# Fitting an antibody Fv to the ribosomal silencing factor RsfS

This site on RsfS, a bacterial ribosomal silencing factor, mixes oily and charged chemistry. Aromatic and aliphatic side chains from helices, strands and loops lie beside glutamates and lysines. A binder has to cover nonpolar surface while leaving each nearby charge with either a partner or access to water.

Target sequence: MFLNENSLVIAKIAAAAAEDKKAKDTVILNLSKLTLIADYFVITSGDSEPQLKAISNFIMRKLKENKIRLLHYEGKPETGWILLDYGNVIVHIFSKEKRDFYDLEYIWQEAKKIRLLKRKKILKEGKQ

Starting Fv: VH: EVTLKESGPALVKPTQTLTLTCTFSGFSLGIGGLIDGWIRQPPGKALEWLANILYGIAKHYNPSLKNRLTISKDTSKNQVVLTMTNMDPVDTATYYCARMSPTGINVWGQGTMVTVSS VL: DIQMTQSPSSLSASVGDRVTITCLASEDISKDLAWYQQKPGKAPKLLIYAAKSLESGVPSRFSGSGSGTDYTLTISSLQPEDFATYYCQQDYRLPLTFGGGTKVEIK

Structure prediction before any mutation:
Amino acid sequence: MFLNENSLVIAKIAAAAAEDKKAKDTVILNLSKLTLIADYFVITSGDSEPQLKAISNFIMRKLKENKIRLLHYEGKPETGWILLDYGNVIVHIFSKEKRDFYDLEYIWQEAKKIRLLKRKKILKEGKQ
Amino acid sequence: EVTLKESGPALVKPTQTLTLTCTFSGFSLGIGGLIDGWIRQPPGKALEWLANILYGIAKHYNPSLKNRLTISKDTSKNQVVLTMTNMDPVDTATYYCARMSPTGINVWGQGTMVTVSS
Amino acid sequence: DIQMTQSPSSLSASVGDRVTITCLASEDISKDLAWYQQKPGKAPKLLIYAAKSLESGVPSRFSGSGSGTDYTLTISSLQPEDFATYYCQQDYRLPLTFGGGTKVEIK
Repeated sequence: MFLNENSLVIAKIAAAAAEDKKAKDTVILNLSKLTLIADYFVITSGDSEPQLKAISNFIMRKLKENKIRLLHYEGKPETGWILLDYGNVIVHIFSKEKRDFYDLEYIWQEAKKIRLLKRKKILKEGKQ
Repeated sequence: EVTLKESGPALVKPTQTLTLTCTFSGFSLGIGGLIDGWIRQPPGKALEWLANILYGIAKHYNPSLKNRLTISKDTSKNQVVLTMTNMDPVDTATYYCARMSPTGINVWGQGTMVTVSS
Repeated sequence: DIQMTQSPSSLSASVGDRVTITCLASEDISKDLAWYQQKPGKAPKLLIYAAKSLESGVPSRFSGSGSGTDYTLTISSLQPEDFATYYCQQDYRLPLTFGGGTKVEIK
């Protein structure tokens, strides 16, 4: 499938999956002009260890259904930081405390933020 | 598998600047370069965190060392460099480079002993 | 800065003994605590993260517990290879800080 050929599509699938599990403050950072580490970061947060686990599991399930292979998994729900490495897309799932501690959004404050539009608005704009 | 190796002088005179290089060898898929750092240990004493560099960009320093430290990463050479100014005999220690993951400091170099004396 | 106080500073025990090492943080660190083992002449090795979670490849005789400011590393049945110095470390807030260490000597 063509999803492996478009890192932004992968990032949007991950962000949407996080929102389906009620993740908080989901953002996509475009790093493709700033670093070779990745094209996109998806940064999101959850309120509890079970929610962090649910968010990470659902993201992994949705990307696997789209034939996107996970390359590396780091962290655990109890550490407050789970990292899913999909090559050009890296997903960061934080507790609020760890998100504030690492502050990746400040580190990459020059990156363009891509906001996930509401489902109805996205469909409406795409048909126009 | 990734290995880390520190290099630099074994002996430094007081007031001189120490430059240590950490060279990463081997191949690691994924995010093995997320957080790189330096920790030191004076002979017979506890470990002391010195600096981190996140993603090769964001730098954090131990404030007790009052701007004596500079950390940088050269991704093209697989190197992380620590510079420490105005060395003093109390800075005699084994210096470790390390890589970190969300679960902690899980990859360490073997360490390099730096002696500061006249 | 968060101060980490380990006790005891050293201990001697026999093979098979249960060994307990404590670590006190100067403030609540919300289980953001790691334990490291260091053998003479070697770099430290991560044993436990998040107060109680065992790093991959670490023997099950090692366990961690605690919350708030009080944390404990337990070796349930001391083995000859457990002769080492053990350090706790908090990653709740910068600067990252280590305990003073506990040297375990085997009789």

All structures and outcomes here are computed rather than measured, with each effect judged by comparing how a model rates the predicted interfaces. Numbering runs sequentially along each chain and follows no antibody scheme. Binder residues carry the label VH or VL, and unlabelled residues belong to the target.

In the starting design, CDR-H1 lies on the target's strands around W81 and L83, CDR-H2 covers a nonpolar patch including F41, I107 and W108, and CDR-H3 meets E74 and G75. VL faces E78, K98 and F101. Each trial modifies the current lead, the best design so far, beginning with this one.

## Trial 1: VL R93K

VL R93, in CDR-L3, only grazes target F101. With lysine in its place, the design is about as likely to bind, by the model, and the current lead stays. Lysine makes the same glancing contact, so the swap probably matters little because it preserves the charge at a peripheral position.

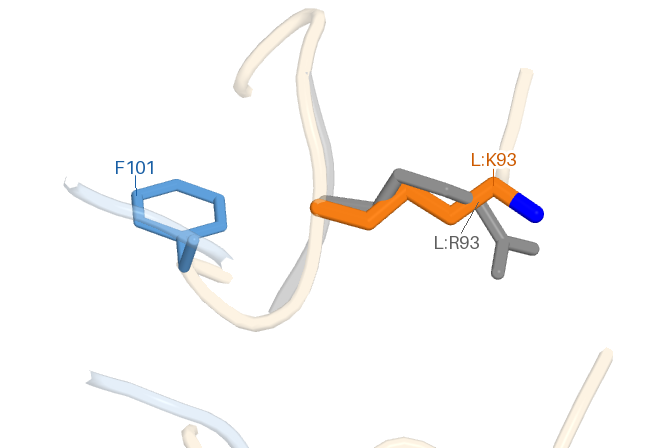
VL R93K beside target F101, with the old side chain in gray, the new one in orange and the target in blue. In every panel, a dashed line is a polar contact in that particular model; the text counts only contacts that most of the models share.

## Trial 2: VL D91S/L96F

Both substitutions fall in CDR-L3. VL D91 forms a salt bridge and a backbone hydrogen bond with target K98, while VL L96 just reaches F101. The model finds the variant far more likely to bind, and it becomes the current lead.

VL F96 now rests against F101, whereas VL S91 only brushes K98 and F101. Elsewhere, VL's partner domain shifts its contacts: VH L29 gains H72 and VH I31 loses E74. Aromatic packing plausibly outweighs the lost salt bridge, especially as VL D32 still pairs with K98, but neither substitution can be credited alone.

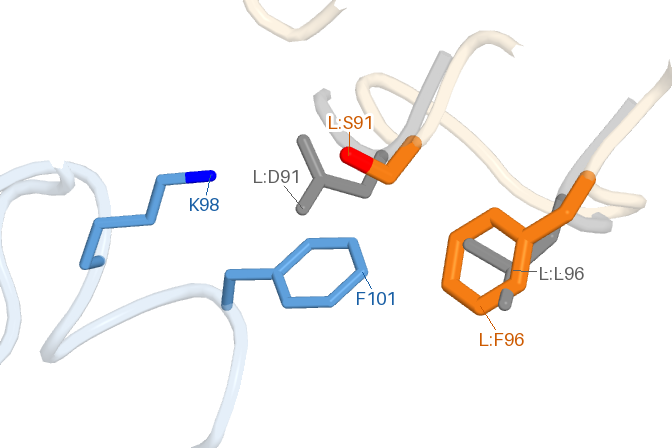
VL D91S/L96F with target K98 and F101.

## Trial 3: VH D36L

VH D36, in CDR-H1, has no persistent contact with the target. Leucine here makes binding more likely in the model and is carried forward.

The leucine has no steady target partner either, but VH R99 gains a salt bridge with E74, and VH L29 leaves H72. One possible explanation is that removing the binder's own negative charge frees VH R99 to pair with the target.

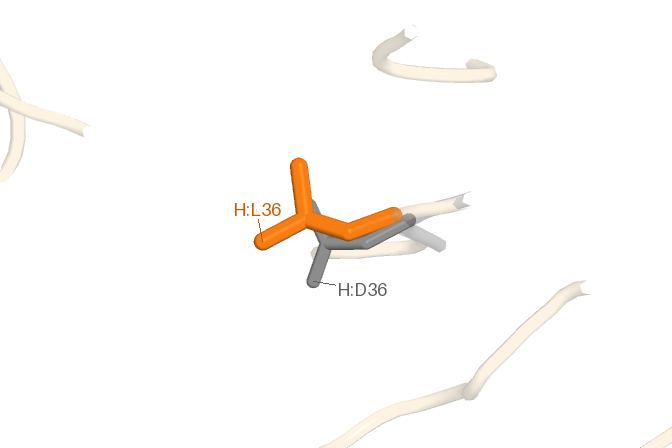
VH D36L, with no target residue close enough to be drawn.

## Trial 4: VH Y55F/VL S53T

VH Y55, in CDR-H2, nestles among target I37, F41, H92, L104 and W108 and hydrogen-bonds to H92. VL S53, in CDR-L2, hydrogen-bonds to E78. The modelled likelihood of binding is essentially unchanged, so neither substitution is kept.

Phenylalanine loses H92 but retains the nonpolar neighbours, and threonine still bonds to E78. This suggests that the ring of VH Y55 matters more than its hydroxyl.

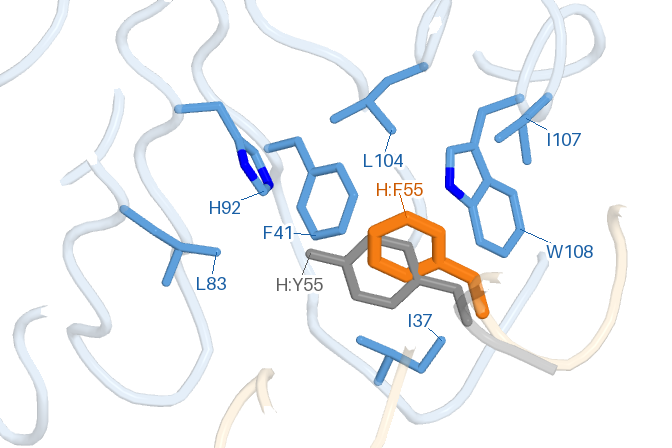
VH Y55F among target I37, F41, H92, L104 and W108.

## Trial 5: VH L54R/VL S91E

VH L54, in CDR-H2, leans on target I107, and VL S91 lightly contacts K98 and F101. By the model, the pair leaves the design far less likely to bind, and the current lead stands.

VH R54 trades I107 for Y102, lying against it and hydrogen-bonding to its backbone. VL E91 skims K98 without forming a salt bridge. Lost nonpolar contact and the cost of drawing poorly paired charges out of water could both contribute.

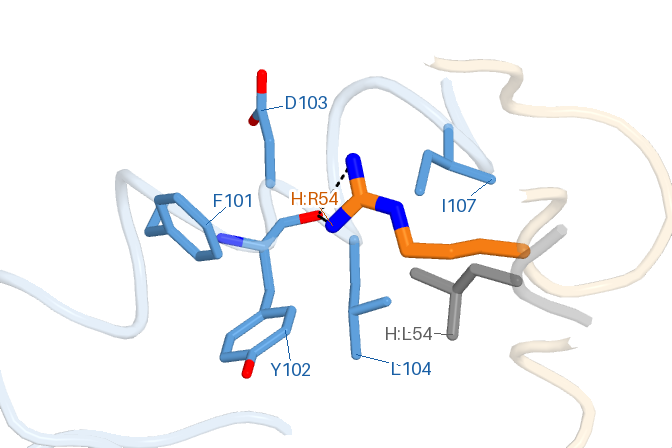
VH L54R near target F101, Y102, L104 and I107.

## Trial 6: VH I31T/Y55R

In the current lead, VH I31 of CDR-H1 has only marginal contact with target I37 and D85, while VH Y55 fills the patch around F41 and W108. This variant is far less likely to bind, by the model, and is dropped.

The model cannot place it reliably on the target, so no new contacts can be described. Putting a charge into an oily patch is a likely cause, although the threonine may share responsibility.

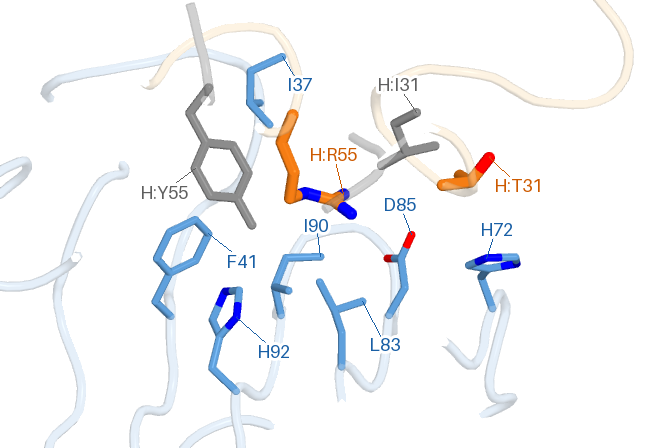
VH I31T/Y55R with target I37, F41, H72, L83, D85, I90 and H92.

## Trial 7: VH L54W/R99K

VH L54 contacts target I107, and VH R99, in CDR-H3, pairs with E74. Binding becomes less likely in the model, and the current lead is retained.

Lysine preserves the salt bridge. Tryptophan lies against F101 and Y102 instead of I107, and neighbouring VH Y55 loses I37. Both replacements tried at VH 54 give up I107, which hints that leucine fits better, though each comes with a second substitution.

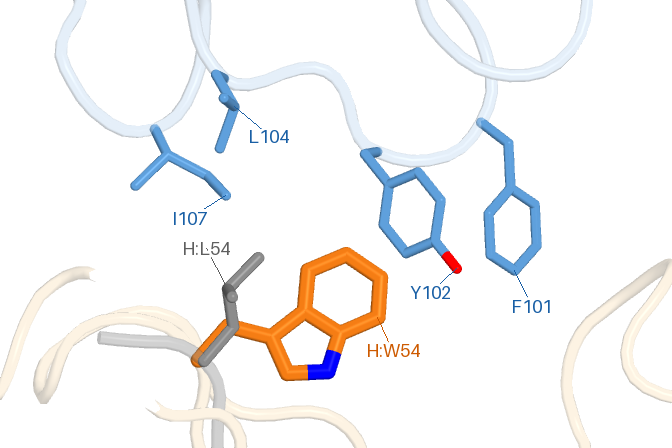
VH L54W with target F101, Y102, L104 and I107.

## Trial 8: VH L29Y/T103W

VH L29, in CDR-H1, now has no lasting target contact, and VH T103, in CDR-H3, sits against G75. The model rates this design far less likely to bind, so it is set aside.

VH Y29 finds no steady partner. VH W103 spreads over E74, G75, T79 and W81, while VH P102 loses E74 and G75. The large ring may gain its contacts by displacing its neighbour, though an indirect effect of the tyrosine cannot be excluded.

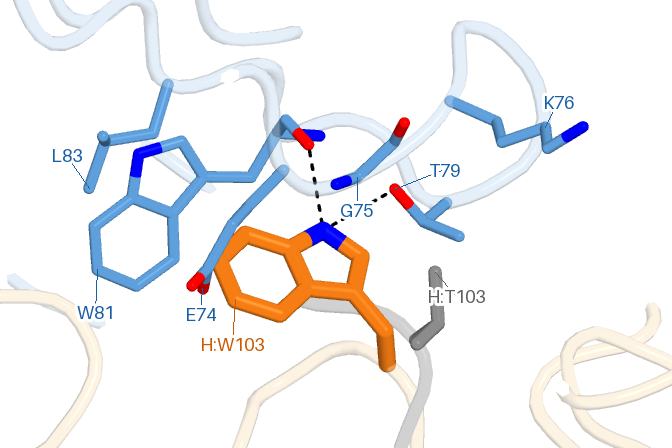
VH T103W with target E74, G75, T79 and W81.

## Trial 9: VH G33S/VL Y92R

VH G33, in CDR-H1, grazes target L83, and VL Y92, in CDR-L3, grazes F101. Together the substitutions make the design more likely to bind, by the model, and both enter the current lead.

VH S33 hydrogen-bonds to E74 and rests on W81, and VH Y55 gains I107. VL R92 remains at the fringe, near E97 and F101. The serine's small hydroxyl offers the more visible explanation, but the arginine may also benefit from being near acidic E97.

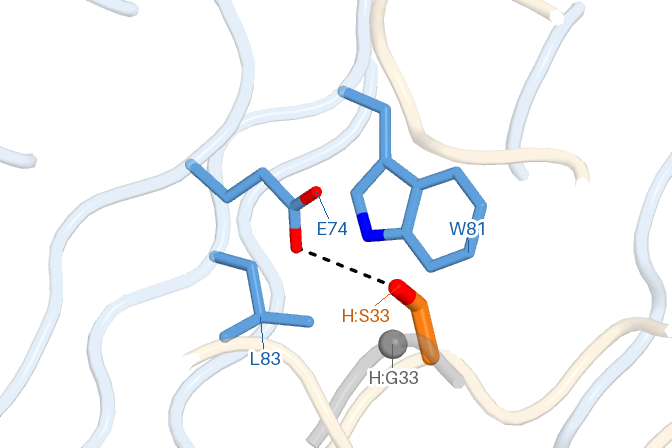
VH G33S with target E74, W81 and L83.

## Trial 10: VH R99N

VH R99 supplies the salt bridge to target E74. With asparagine there, the model makes binding far less likely, and arginine stays.

The shorter, neutral side chain has no stable target contact. VH S33 also loses E74 and W81, and CDR-H2 readjusts: VH L54 gains L104, while VH Y55 loses I107 and hydrogen-bonds to H92. The salt bridge therefore seems to matter both directly and by holding neighbouring contacts in place.

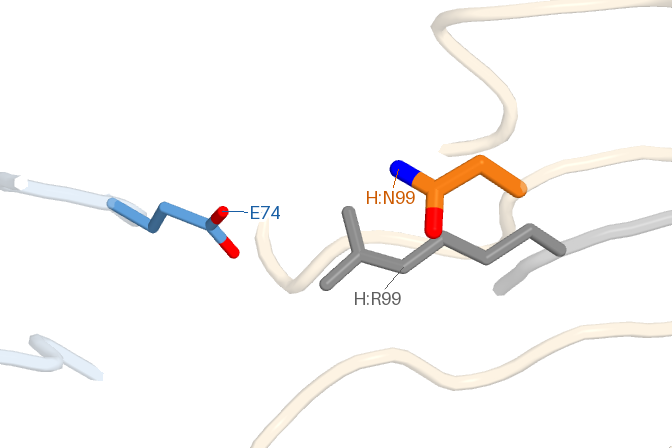
VH R99N with target E74.

## Trial 11: VH P102F

VH P102, in CDR-H3, fits against target E74, G75 and W81 and makes a backbone hydrogen bond to T79. The phenylalanine variant is far less likely to bind in the model and is not kept.

The new ring touches E74, G75 and W81 and reaches L83, but the T79 bond disappears. VH S33 loses its bond to E74, VH T103 leaves G75, and VH Y55 exchanges I107 for a bond to H92. Compact, rigid proline probably sets a loop shape that phenylalanine cannot maintain.

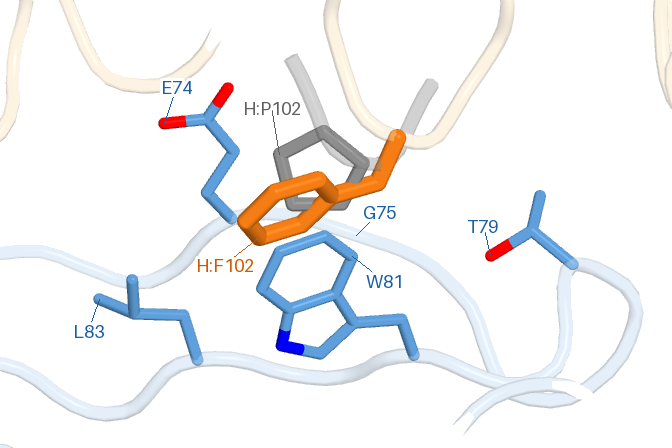
VH P102F with target E74, G75, T79, W81 and L83.

## Trial 12: VH P102K

The same proline, seated against target E74, G75 and W81, now becomes lysine. By the model, binding is far less likely, and the current lead keeps proline.

No trustworthy arrangement of the complex emerges, so contacts cannot explain the result. Since both an aromatic and a flexible, charged replacement fare badly, proline's shape and backbone restraint are the likely requirements.

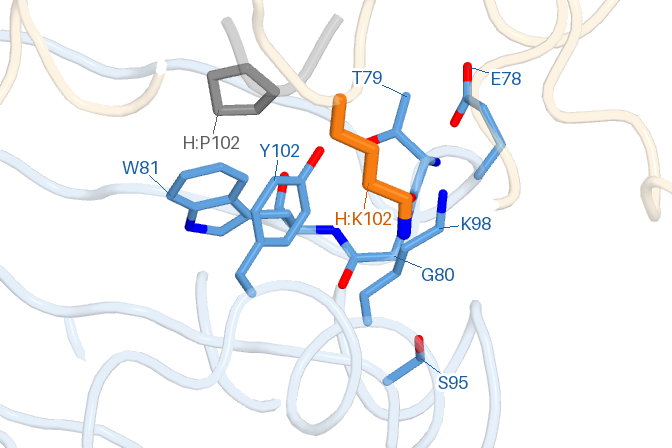
VH P102K laid onto the current lead's pose, near target E78, T79, W81, K98 and Y102.

## Trial 13: VH T103N/VL L94S

VH T103 lies against target G75, and VL L94, in CDR-L3, against F101. The model judges the variant far less likely to bind, and both substitutions are discarded.

Asparagine hydrogen-bonds to the backbone of G75, but VH P102 loses its bond to T79, and VL S94 no longer holds F101. Uncovering F101, disturbing CDR-H3, or both may cost more than the new bond returns.

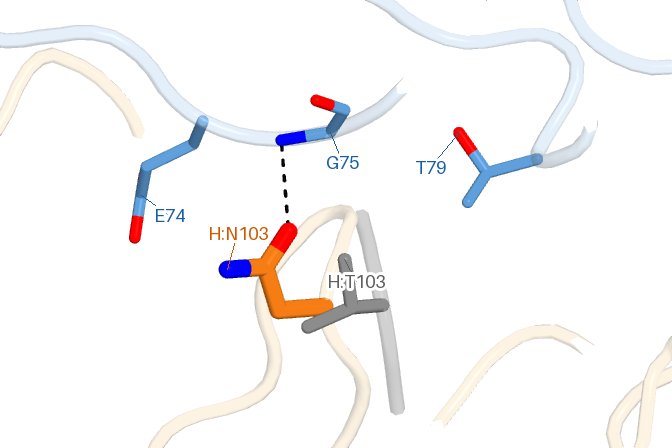
VH T103N with target E74, G75 and T79.

## Trial 14: VL Y49F

VL Y49 is a framework residue resting on target K76 and T79. Removing its hydroxyl leaves the design about equally likely to bind, by the model, and the current lead is unchanged. Phenylalanine keeps the same partners, which suggests that the ring does the work.

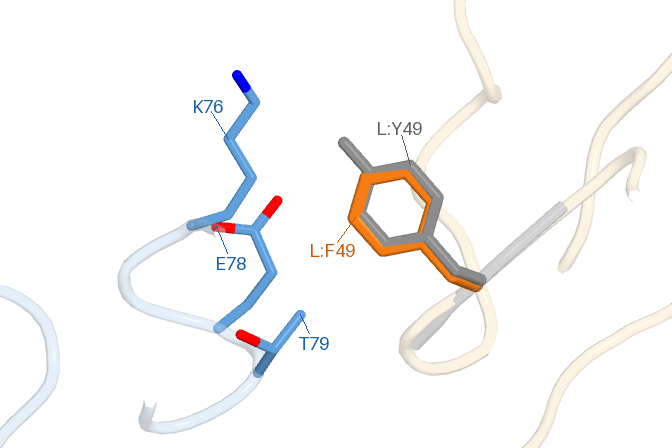
VL Y49F with target K76, E78 and T79.

## Trial 15: VH G32F/VL A50R

VH G32, in CDR-H1, skims target F41, L83, I90 and H92, and VL A50, in CDR-L2, sits against E78. The modelled chance of binding falls sharply, and the pair is not adopted.

VL R50 stays against E78 and hydrogen-bonds to its backbone, but VH F32 finds no steady contact. VH S33 loses E74 and W81, and VH P102 loses its bond to T79. Added bulk at either position, or loss of glycine's backbone freedom, may unseat these loops.

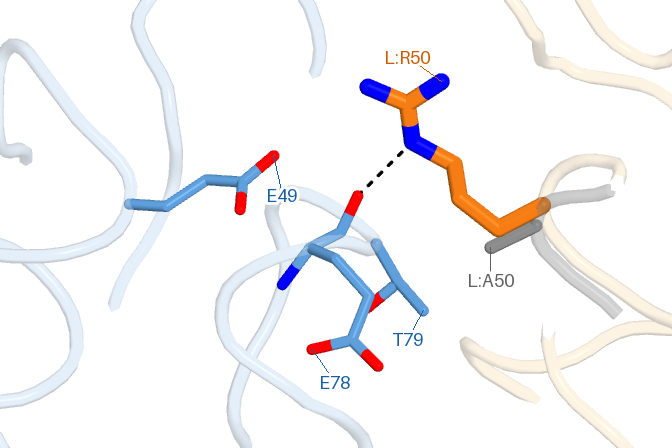
VL A50R with target E49, E78 and T79.

## Trial 16: VH M100E

VH M100, in CDR-H3, makes no consistent target contact. The model sees no clear change in the likelihood of binding, so methionine remains. Glutamate likewise has no steady partner, which may be why its charge is tolerated. VL L94 loses F101 without an evident penalty, so that contact alone may not explain trial 13.

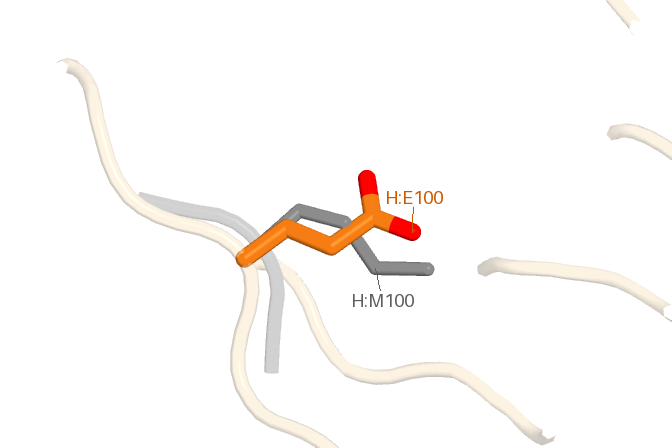
VH M100E, with no target residue near enough to be drawn.

## The final design: VH G33S/D36L and VL D91S/Y92R/L96F

The best design in the series is that of trial 9, which includes the substitutions of trials 2 and 3. By the model, it is far more likely to bind than the start, and its interface is predicted with confidence.

Final Fv: VH: EVTLKESGPALVKPTQTLTLTCTFSGFSLGIGSLILGWIRQPPGKALEWLANILYGIAKHYNPSLKNRLTISKDTSKNQVVLTMTNMDPVDTATYYCARMSPTGINVWGQGTMVTVSS VL: DIQMTQSPSSLSASVGDRVTITCLASEDISKDLAWYQQKPGKAPKLLIYAAKSLESGVPSRFSGSGSGTDYTLTISSLQPEDFATYYCQQSRRLPFTFGGGTKVEIK

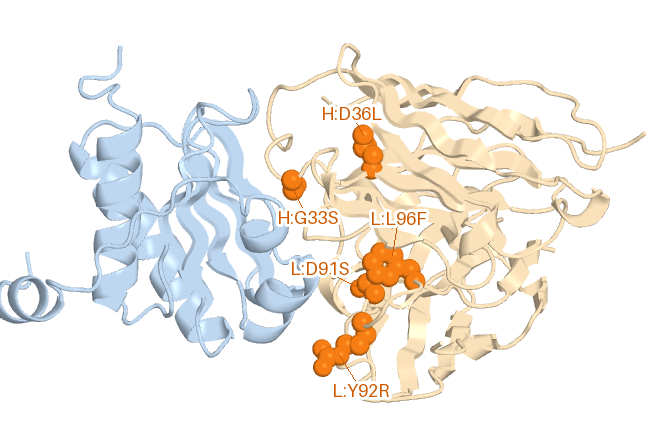
The whole final complex, with the target in pale blue, the binder in pale orange and the side chains that differ from the start as orange spheres.

## What RsfS wants from a binder

Around target E74 and W81, the predictions favor a positive charge supported by compact residues. VH R99 pairs with E74, VH S33 adds a hydrogen bond, and VH P102 and T103 fit closely over G75. The arginine and proline have the clearest support from single substitutions. Leucine is also preferred to aspartate at VH 36, apparently for an indirect reason.

On the nonpolar surfaces, they favor an aromatic ring at VH 55 among I37, F41, L104 and W108, with aliphatic VH L54, I57 and A58 covering I107. VL F96 and L94 cover F101. Around these patches, VL D32 pairs with K98, a small hydroxyl side chain at VL 53 meets E78, and either tyrosine or phenylalanine serves at VL 49.

The predictions argue against removing the charge at VH 99 or replacing VH P102. With less certainty, because the substitutions come in pairs, they also disfavor charge at VH 54 and 55 and bulk at VH 32, VH 54, VH 103 and VL 50. A side chain that adds contacts of its own tends not to be favored when its neighbours lose theirs.